Editing an antibody against an Afipia felis protein

The target is the lipoyl-binding domain-containing protein from Afipia felis.

Target sequence: MTDLIVQPDLWITRMLPEGIIEKWLVADGATVASDDPVVDLRIENQLRRLKSPSPGRLTIYARPNSIVEPGTVIGRVDAP

Starting antibody Fv (each chain numbered sequentially, with H: for heavy, L: for light and no prefix for target residues): VH: QVQLQQSDAELVKPGASVKISCKASGYNSLLHYLHWAKQKPEQGLEWIGYILPIPGETKYNEKFKGKATLTADKSSSTAYMQLNSLTSEDSAVYFCKRAPFDHWGQGTTLTVSS VL: DIQMTQSPASLSVSVGETVTITCRASENIDNWLAWYQQKQGKSPQLLVYAASKLADGVPSRFSGSGSGTQYSLKINSLQSEDFGSYYCQHEDPTTLTFGGGTRLEIK

Computed backbone of the complex, before any changes:
Amino acid sequence: MTDLIVQPDLWITRMLPEGIIEKWLVADGATVASDDPVVDLRIENQLRRLKSPSPGRLTIYARPNSIVEPGTVIGRVDAP
Amino acid sequence: QVQLQQSDAELVKPGASVKISCKASGYNSLLHYLHWAKQKPEQGLEWIGYILPIPGETKYNEKFKGKATLTADKSSSTAYMQLNSLTSEDSAVYFCKRAPFDHWGQGTTLTVSS
Amino acid sequence: DIQMTQSPASLSVSVGETVTITCRASENIDNWLAWYQQKQGKSPQLLVYAASKLADGVPSRFSGSGSGTQYSLKINSLQSEDFGSYYCQHEDPTTLTFGGGTRLEIK
């Protein structure tokens, strides 16, 4: 299993302002491959597309419009 | 504003157990790793483990398996660390910390005295 | 497990001097390294993240550098408020691996 973690390098500024979940690109429970796009985040008014870190079944923890910060765990991918 | 408020200092006898709390506010604590660290007087920081309240995942430094048990009460945004079979080697300041970066609890001093 | 080796263990210096503290990782950590300052009786405070990025509010006399397995914290023109302990830490959200610390004392 692999946690889907919002990494600090998605921010350009030292202030690290809060971001949000813009939209999930796959359904909760969907089967995904490594590097499949799974979610769009809005960080510093920029759209940031995250990809699945591993193949498996995605479980979504953070709903659309949830606040994200460095280190927020927004989902998990479990190997088949 | 992010705050981690730890429980008060404890004085306990060898062989007892203690439960230290860390109450989170100002962020969604259910979706963040909460780490615990130990610091003996004039010594460095030693990682104990973490809890991620959703889905209830824990991970321990091998050195602390069997010594520490990490739990969380999701409804109160409070994490707990229980330390078992206390000896003088467990006397230290214990911190909770949100990863990553700057958010530490104030520390809880544990004194184990015979 | 990744090990962090920090040196020196202690350092006695005067106000106005420049100091360098080093941290070696047992394997490549790709700049995922933080530096913390800890005053006696207080929690650690973040100085540097991602090896070289200053945390908000940290004076520019602090700088971090390095890559791969070798990292340094430099303090130019040391001030009286800079005395205390310093720790490097491998930035991994699933572990906190600390260096052994450096005590910085007034000469």
């Amino acid at each position: 299993m692999t946690d889907l973690i919002v990494q600090p390098d998605l921010w350009i500024t030292r202030m690290l302002p809060e971001g949000i979940i813009e939209k999930w690109l796959v359904a909760d429970g969907a089967t995904v491959a490594s590097d499949d796009p799974v979610v769009d985040l809005r960080i510093e008014n920029q759209l940031r597309r995250l990809k699945s870190p591993s193949p498996g079944r995605l479980t979504i923890y953070a709903r659309p419009n949830s606040i994200v910060e460095p280190g927020t765990v927004i989902g998990r991918v479990d190997a088949p | 504003q992010v705050q981690l408020q730890q429980s008060d200092a404890e004085l306990v006898k060898p062989g007892a157990s203690v439960k230290i709390s860390c109450k989170a506010s100002g962020y969604n604590s259910l979706l963040h790793y909460l780490h615990w660290a130990k610091q003996k007087p004039e010594q460095g920081l030693e990682w104990i483990g973490y809890i991620l309240p959703i889905p209830g995942e824990t991970k321990y430094n091998e050195k602390f398996k069997g010594k520490a048990t990490l739990t969380a009460d999701k409804s109160s945004s409070t994490a707990y660390m229980q330390l078992n079979s206390l000896t003088s080697e467990d006397s230290a300041v214990y911190f909770c910390k949100r990863a990553p970066f700057d958010h530490w609890g104030q520390g809880t001093t544990l004194t184990v005295s015979s | 497990d990744i090990q962090m080796t920090q040196s020196p263990a202690s350092l006695s210096v005067s106000v106005g001097e420049t100091v360098t503290i080093t941290c070696r990782a047992s394997e490549n950590i790709d700049n995922w390294l933080a530096w913390y300052q800890q005053k006696q009786g207080k929690s650690p405070q973040l100085l540097v993240y991602a090896a070289s990025k200053l945390a908000d509010g940290v004076p520019s006399r602090f700088s971090g550098s390095g890559s791969g397995t070798q990292y340094s914290l430099k303090i130019n023109s040391l001030q009286s408020e800079d005395f205390g302990s310093y720790y490097c830490q491998h930035e991994d959200p699933t572990t906190l691996t600390f260096g052994g610390g450096t005590r910085l004392e007034i000469k």

Every structure and binding effect described here is a computed prediction, not a measurement.

Candidate 1. Following H:L31V, how does binding compare with the starting parent sequence? Prediction: it is far worse. In CDR-H1, H:Leu31 rests against the target's Tyr61, Ala62 and Thr72 and makes a backbone-to-backbone hydrogen bond with Val73. Valine is shorter and branches closer to the backbone, so it may fit poorly, though the variant has no reliable pose to confirm this.

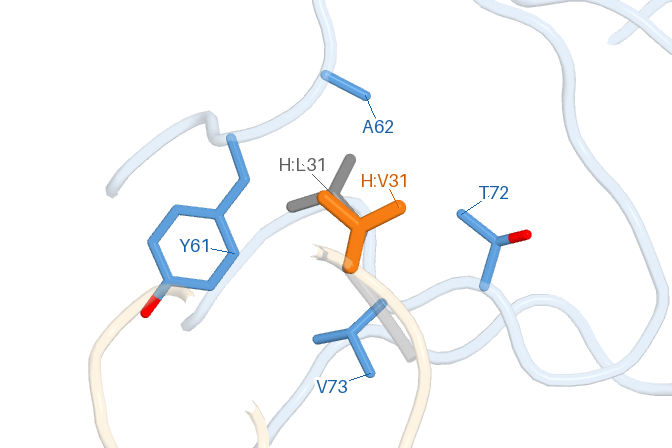
H:L31V overlaid on the parent pose near Tyr61, Ala62, Thr72 and Val73, with the old side chain gray, the new one orange and target residues blue. Each close-up shows one of several predicted models, with close polar atoms joined by dashes; some don't hold up in repeat predictions, and the text doesn't count them.

Candidate 2. What does H:E57N do to recognition of the target? Prediction: recognition suffers badly. H:Glu57 in CDR-H2 touches Met1 and lies near the similarly charged Asp3. Neutral asparagine should ease that repulsion, yet the variant cannot be placed with confidence, and the contacts do not explain why.

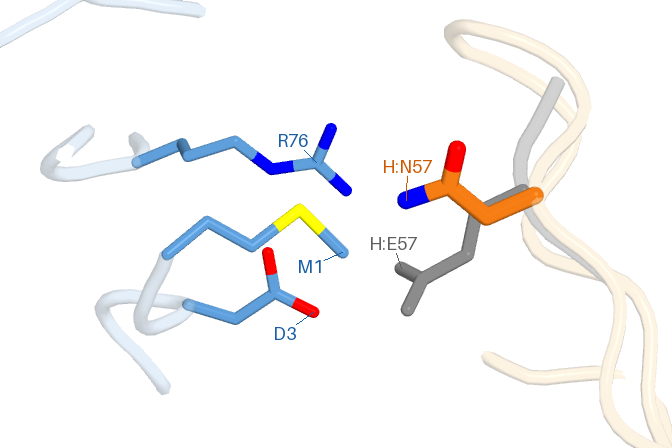
H:E57N overlaid on the parent pose beside Met1, Asp3 and Arg76.

Candidate 3. Any binding penalty or bonus from H:L31P, H:L52E and L:Y49W? Prediction: a heavy penalty. No dependable pose emerges. Proline may distort CDR-H1, glutamate puts a charge where H:Leu52 meets nonpolar Val73, and tryptophan enlarges a framework residue that only grazes Thr13, Arg14 and Leu16. Any of them could be responsible.

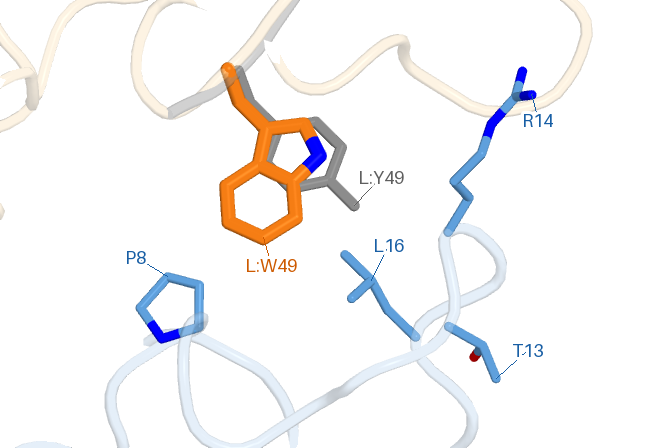
L:Y49W on the parent pose, with Pro8, Thr13, Arg14 and Leu16.

Candidate 4. Do H:L31F, H:L52P and H:P100M strengthen, weaken or preserve binding? Prediction: they weaken it greatly. All three replace packing residues, including H:Pro100, which holds CDR-H3 against Pro70. Removing one proline and adding another could reshape two loops, but the complex is too uncertain to show it.

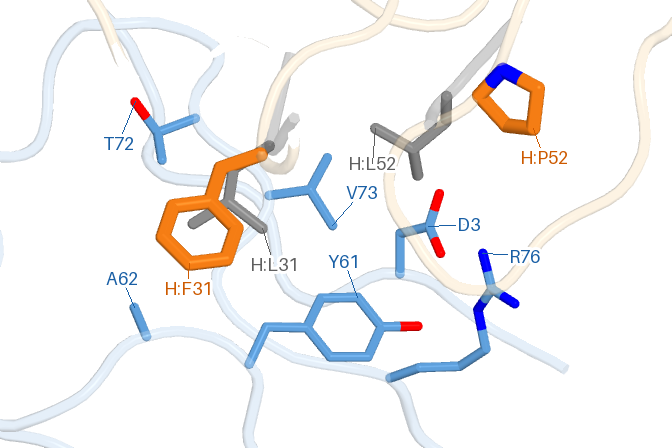
H:L31F and H:L52P among Asp3, Tyr61, Ala62, Thr72, Val73 and Arg76.

Candidate 5. With H:L31M, how does the antibody compare with the parent sequence? Prediction: it binds far worse. Methionine stays hydrophobic but trades leucine's fork for a longer, flexible chain, and no convincing pose results. The patch around Tyr61 and Thr72 seems to select for shape as well as greasiness.

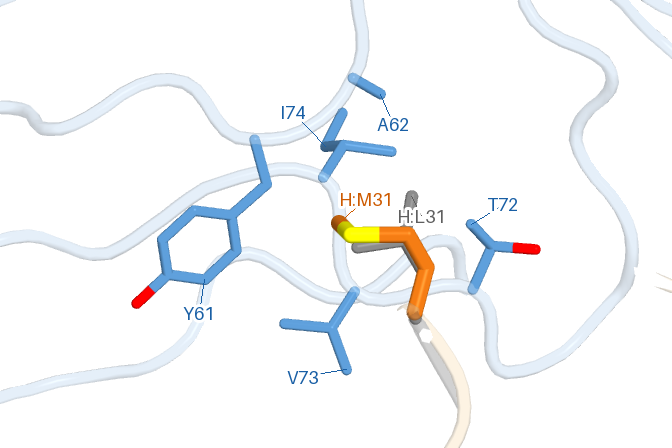
H:L31M on the parent pose, near Tyr61, Ala62, Thr72, Val73 and Ile74.

Candidate 6. How does H:P55V affect recognition? Prediction: recognition improves greatly. Valine leans on Tyr61 just as proline does, while nearby H:Glu57 loses its contact with Met1. No new contact explains the gain; perhaps CDR-H2 settles better without proline's backbone constraint. This candidate becomes the parent sequence.

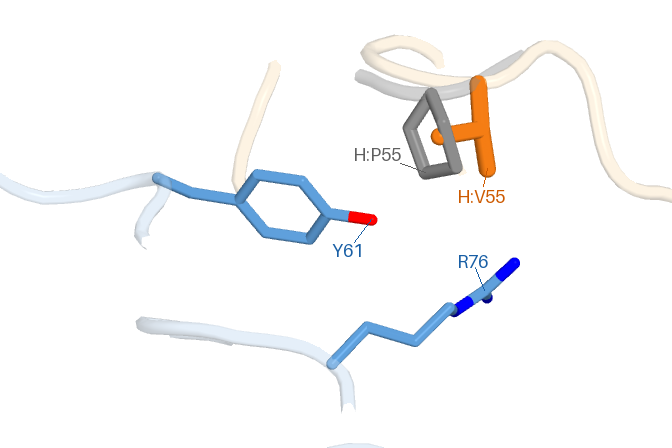
H:P55V beside Tyr61 and Arg76.

Candidate 7. Is there a binding cost or benefit to H:Y33F, H:F101Y and L:D92S? Prediction: a large cost. The antibody shifts, taking H:33 away from Asp3, Ile5 and Val73, and H:101 away from Pro8, Met15 and Pro70. A salt bridge between H:Glu57 and Arg76 also goes. L:92 has no lasting contact before or after, and the blame cannot be divided.

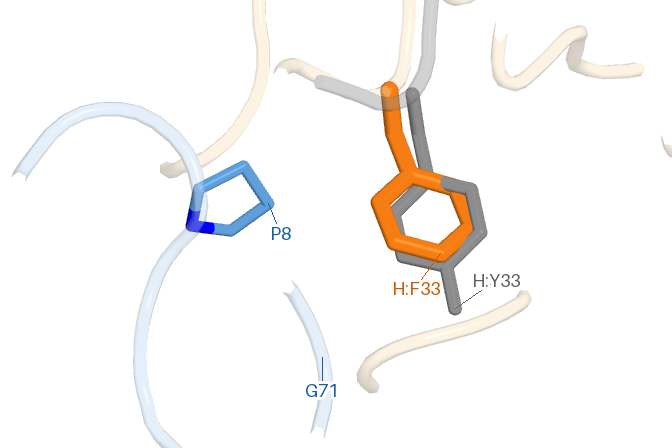
H:Y33F with Pro8 and Gly71, the parent antibody overlaid on the new pose.

Candidate 8. What is the best estimate for H:Y33F, H:D102G and L:Y49F: stronger, weaker or unchanged binding? Prediction: stronger. Lacking a hydroxyl, H:Phe33 gives up the hydrogen bond to Asp3 but stays against Ile5 and Val73. The ring at L:49 moves from Met15 to Arg14 and Leu16, while H:102 forms no stable contact either way. Elsewhere, L:Lys53 gains a hydrogen bond to the Trp11 backbone, L:Trp32 reaches Gln7 and H:His32 leaves Gly71. Closer light-chain engagement may explain the gain, and all three edits carry forward.

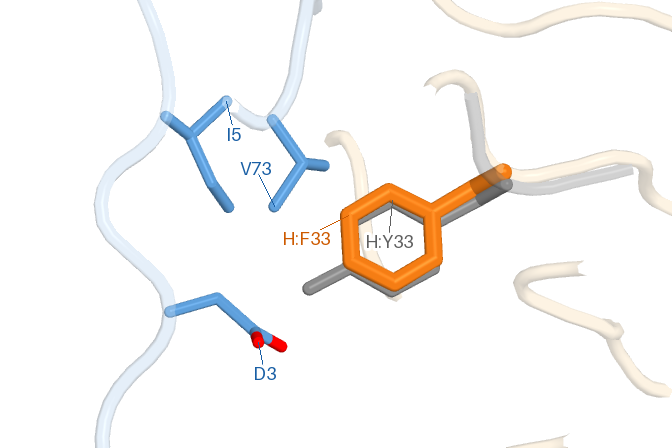
H:Y33F beside Asp3, Ile5 and Val73.

Candidate 9. Following H:F101Y alone, how does binding compare with the new parent sequence? Prediction: it is much worse. H:Phe101 in CDR-H3 nestles among Pro8, Leu16 and Pro70. In this parent, those nonpolar surroundings may not accommodate an added hydroxyl, although there is no trustworthy pose to inspect.

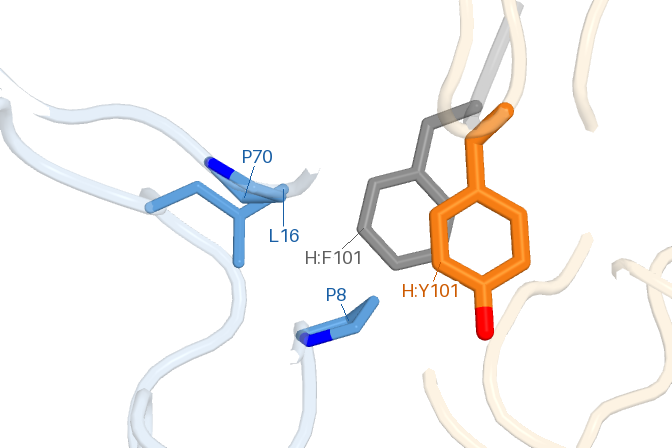
H:F101Y on the parent pose, among Pro8, Leu16 and Pro70.

Candidate 10. What effect does H:R98N have on recognition? Prediction: recognition falls sharply. H:Arg98 in CDR-H3 forms a salt bridge with Glu69. Asparagine has neither the charge nor the reach to replace it, which plausibly explains why the antibody finds no clear placement.

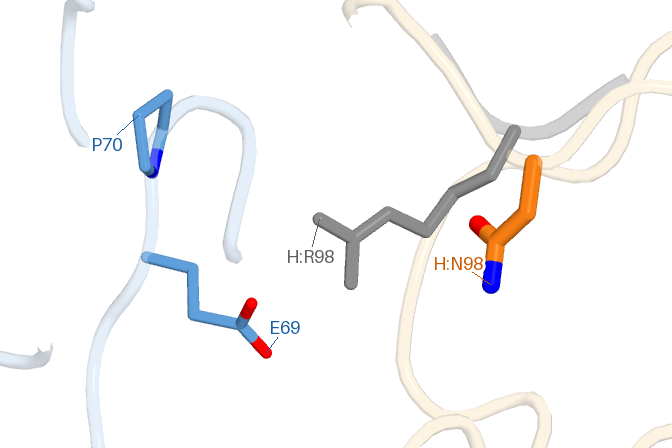
H:R98N on the parent pose, near Glu69 and Pro70.

Candidate 11. Any penalty or bonus from H:L31I? Prediction: a binding penalty. Isoleucine keeps the Thr72 contact and the backbone hydrogen bond with Val73, but loses Tyr61. Since the two side chains have the same atoms, the position of leucine's branch probably matters for reaching that ring.

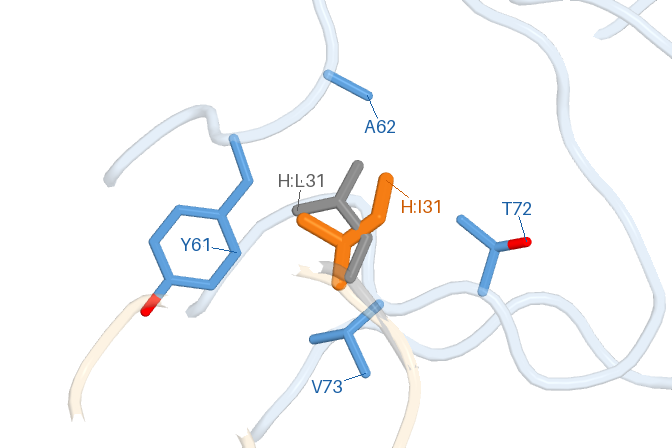
H:L31I beside Tyr61, Ala62, Thr72 and Val73.

Candidate 12. Would H:H32K, H:F101Y and L:T94S strengthen, weaken or preserve binding? Prediction: they weaken it severely. H:His32 both packs against and hydrogen-bonds to Thr72, a double role that flexible lysine may not fill, while L:Thr94 merely brushes Ile5. The pose is unresolved, and H:F101Y already hurts this parent alone, so the other edits cannot be judged.

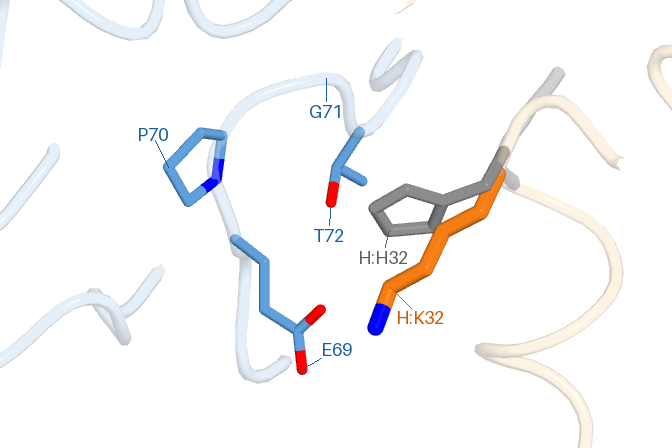
H:H32K with Glu69, Pro70, Gly71 and Thr72.

Candidate 13. After H:Y27H, H:P100L and L:L54Y, how does the antibody compare with its parent? Prediction: it binds far worse. H:His27 picks up Ile67, whose backbone gains a hydrogen bond from H:Asn28, and H:Leu100 reaches Pro8 as well as Pro70. However, L:54 loses its faint touch on Arg14, L:Phe49 leaves Leu16 and L:Trp32 swaps Gln7 for Asp9. New contacts are no guarantee of a better predicted fit.

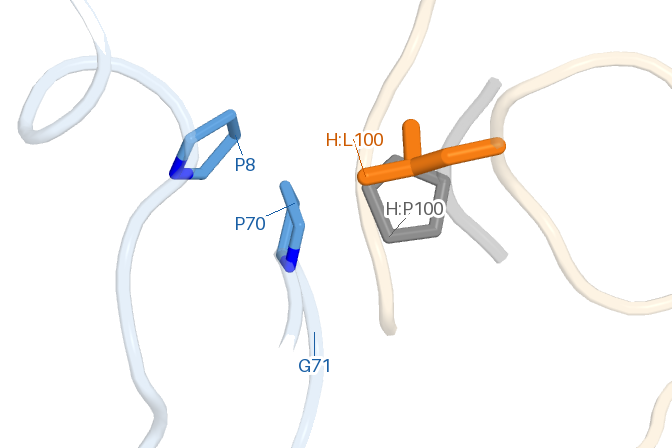
H:P100L near Pro8, Pro70 and Gly71.

Candidate 14. How well is the target recognised after H:L52N? Prediction: far less well. H:Leu52 in CDR-H2 covers Val73. Asparagine is similar in size, but its polar amide is presumably a poor partner for a hydrocarbon side chain, and the modelled complex becomes unreliable.

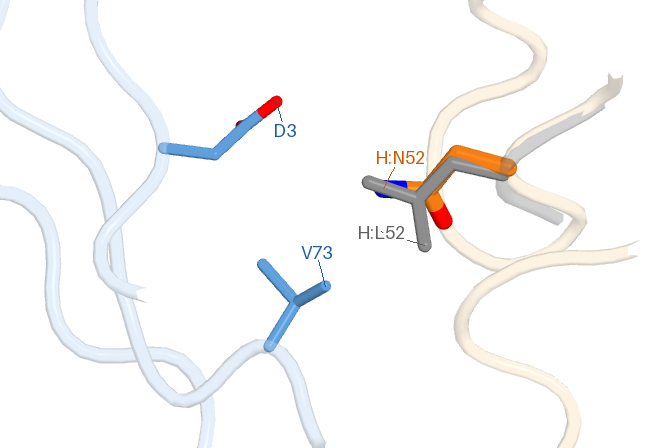
H:L52N on the parent pose, beside Asp3 and Val73.

Candidate 15. Do H:H32Q, H:V55P and L:T95S bring a binding cost or benefit? Prediction: a steep cost. Glutamine replaces the histidine ring at Thr72, proline returns beside Tyr61, and L:Thr95 has no persistent contact to lose. Candidate 6 makes the proline a suspect, but with combined edits and no settled pose, the cause stays open.

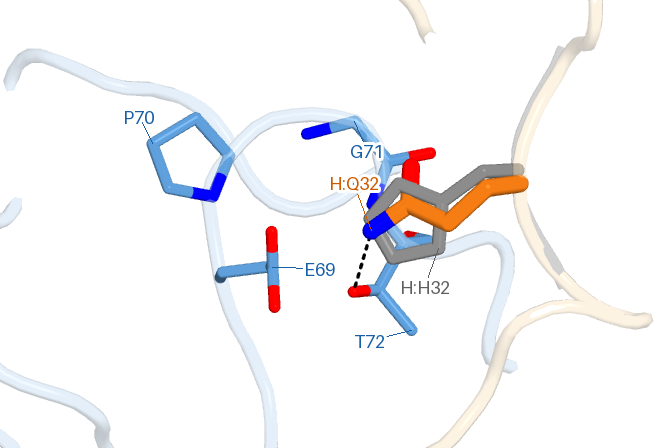
H:H32Q with Glu69, Pro70, Gly71 and Thr72.

Candidate 16. Is binding stronger, weaker or the same with L:P93S? Prediction: much weaker. L:Pro93 in CDR-L3 sits against Ile5. Serine offers less nonpolar surface and a looser backbone, either of which might account for the lack of a well-defined complex.

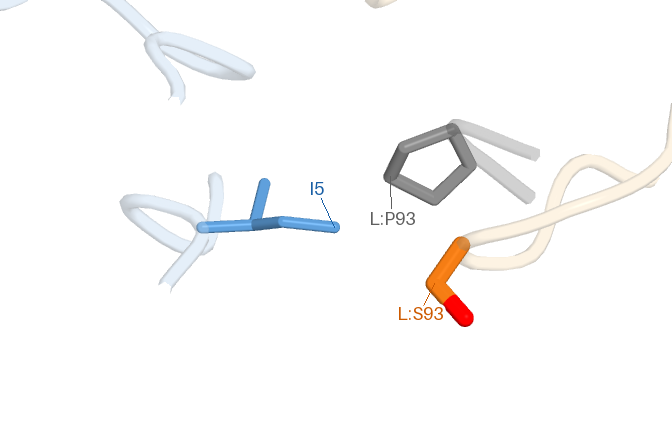
L:P93S on the parent pose, next to Ile5.

Candidate 17. Following H:V55S, H:F101Y and L:L96F, how does binding compare with the parent sequence? Prediction: it is better. H:Ser55 only skims Tyr61 and Arg76, and H:Tyr101 keeps phenylalanine's partners, Pro8, Leu16 and Pro70. L:Pro93 gains Pro8 as L:Trp32 loses Gln7. Because the tyrosine is harmful alone, one or both companion edits apparently compensate. L:Phe96, which like the leucine makes no sustained target contact, might adjust the neighbouring loops, but no candidate isolates it. All three edits are kept.

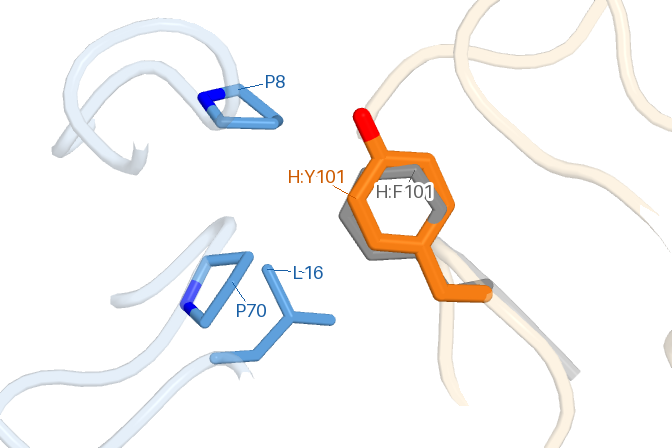
H:F101Y among Pro8, Leu16 and Pro70.

Candidate 18. What happens to recognition with H:F33I, H:S55M and L:F49E? Prediction: it suffers greatly. One aromatic ring is removed from Ile5 and Val73, another from Arg14 and Leu16, and H:55 grows bulkier. Glutamate could in principle pair with Arg14, but no credible pose appears. Lost ring packing is one possible cause.

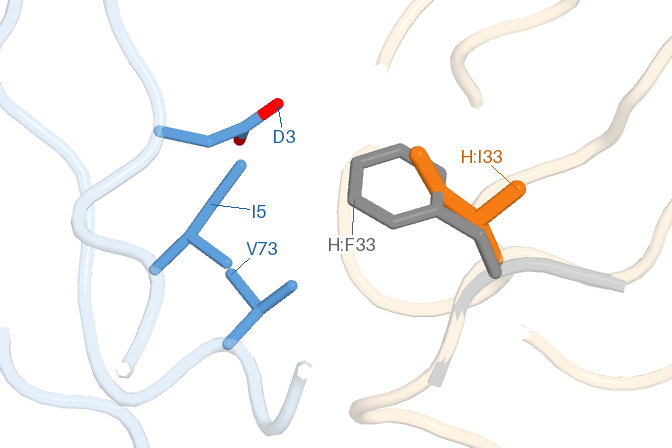
H:F33I on the parent pose, beside Asp3, Ile5 and Val73.

The best design is candidate 17, predicted to bind far better than the start. It carries H:Y33F, H:P55S, H:F101Y, H:D102G, L:Y49F and L:L96F.

Final sequence: VH: QVQLQQSDAELVKPGASVKISCKASGYNSLLHFLHWAKQKPEQGLEWIGYILPISGETKYNEKFKGKATLTADKSSSTAYMQLNSLTSEDSAVYFCKRAPYGHWGQGTTLTVSS VL: DIQMTQSPASLSVSVGETVTITCRASENIDNWLAWYQQKQGKSPQLLVFAASKLADGVPSRFSGSGSGTQYSLKINSLQSEDFGSYYCQHEDPTTFTFGGGTRLEIK

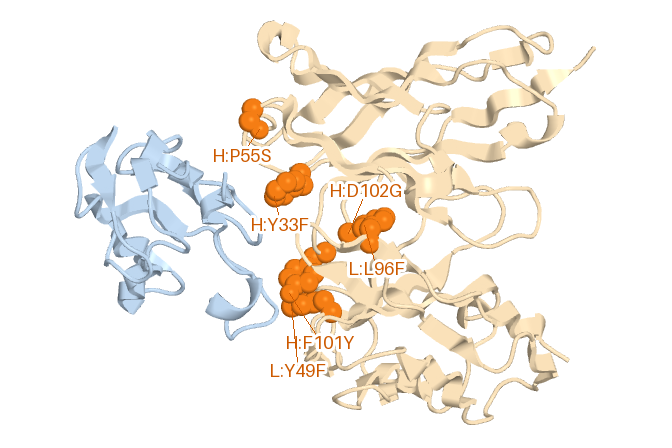
The final complex, with the target pale blue, the antibody pale orange and side chains that differ from the start as orange spheres.

So what does this target want? The predictions favor closely fitted nonpolar side chains: leucine at H:31 against Tyr61 and Thr72, leucine at H:52 over Val73, and an aromatic ring at H:33 across Ile5 and Val73. Around Pro8, Leu16 and Pro70, they favor a ring at H:101, supported by prolines at H:100 and L:93. Tyrosine is favored at H:101 only in the design that also has H:Ser55 and L:Phe96.

The favored polar contacts are H:Arg98 with Glu69 and, on less direct evidence, H:His32 with Thr72. The best model also sets L:Phe49 against Arg14 and Leu16, with L:Lys53 hydrogen-bonding to the backbone of Trp11 and Ile12.

The predictions argue against reshaping H:Leu31, putting polar residues at H:52 or L:93, replacing H:Arg98 or H:Glu57 with asparagine, and keeping proline at H:55. They also favor judging edits in context, since one that hurts alone can belong to a better combination.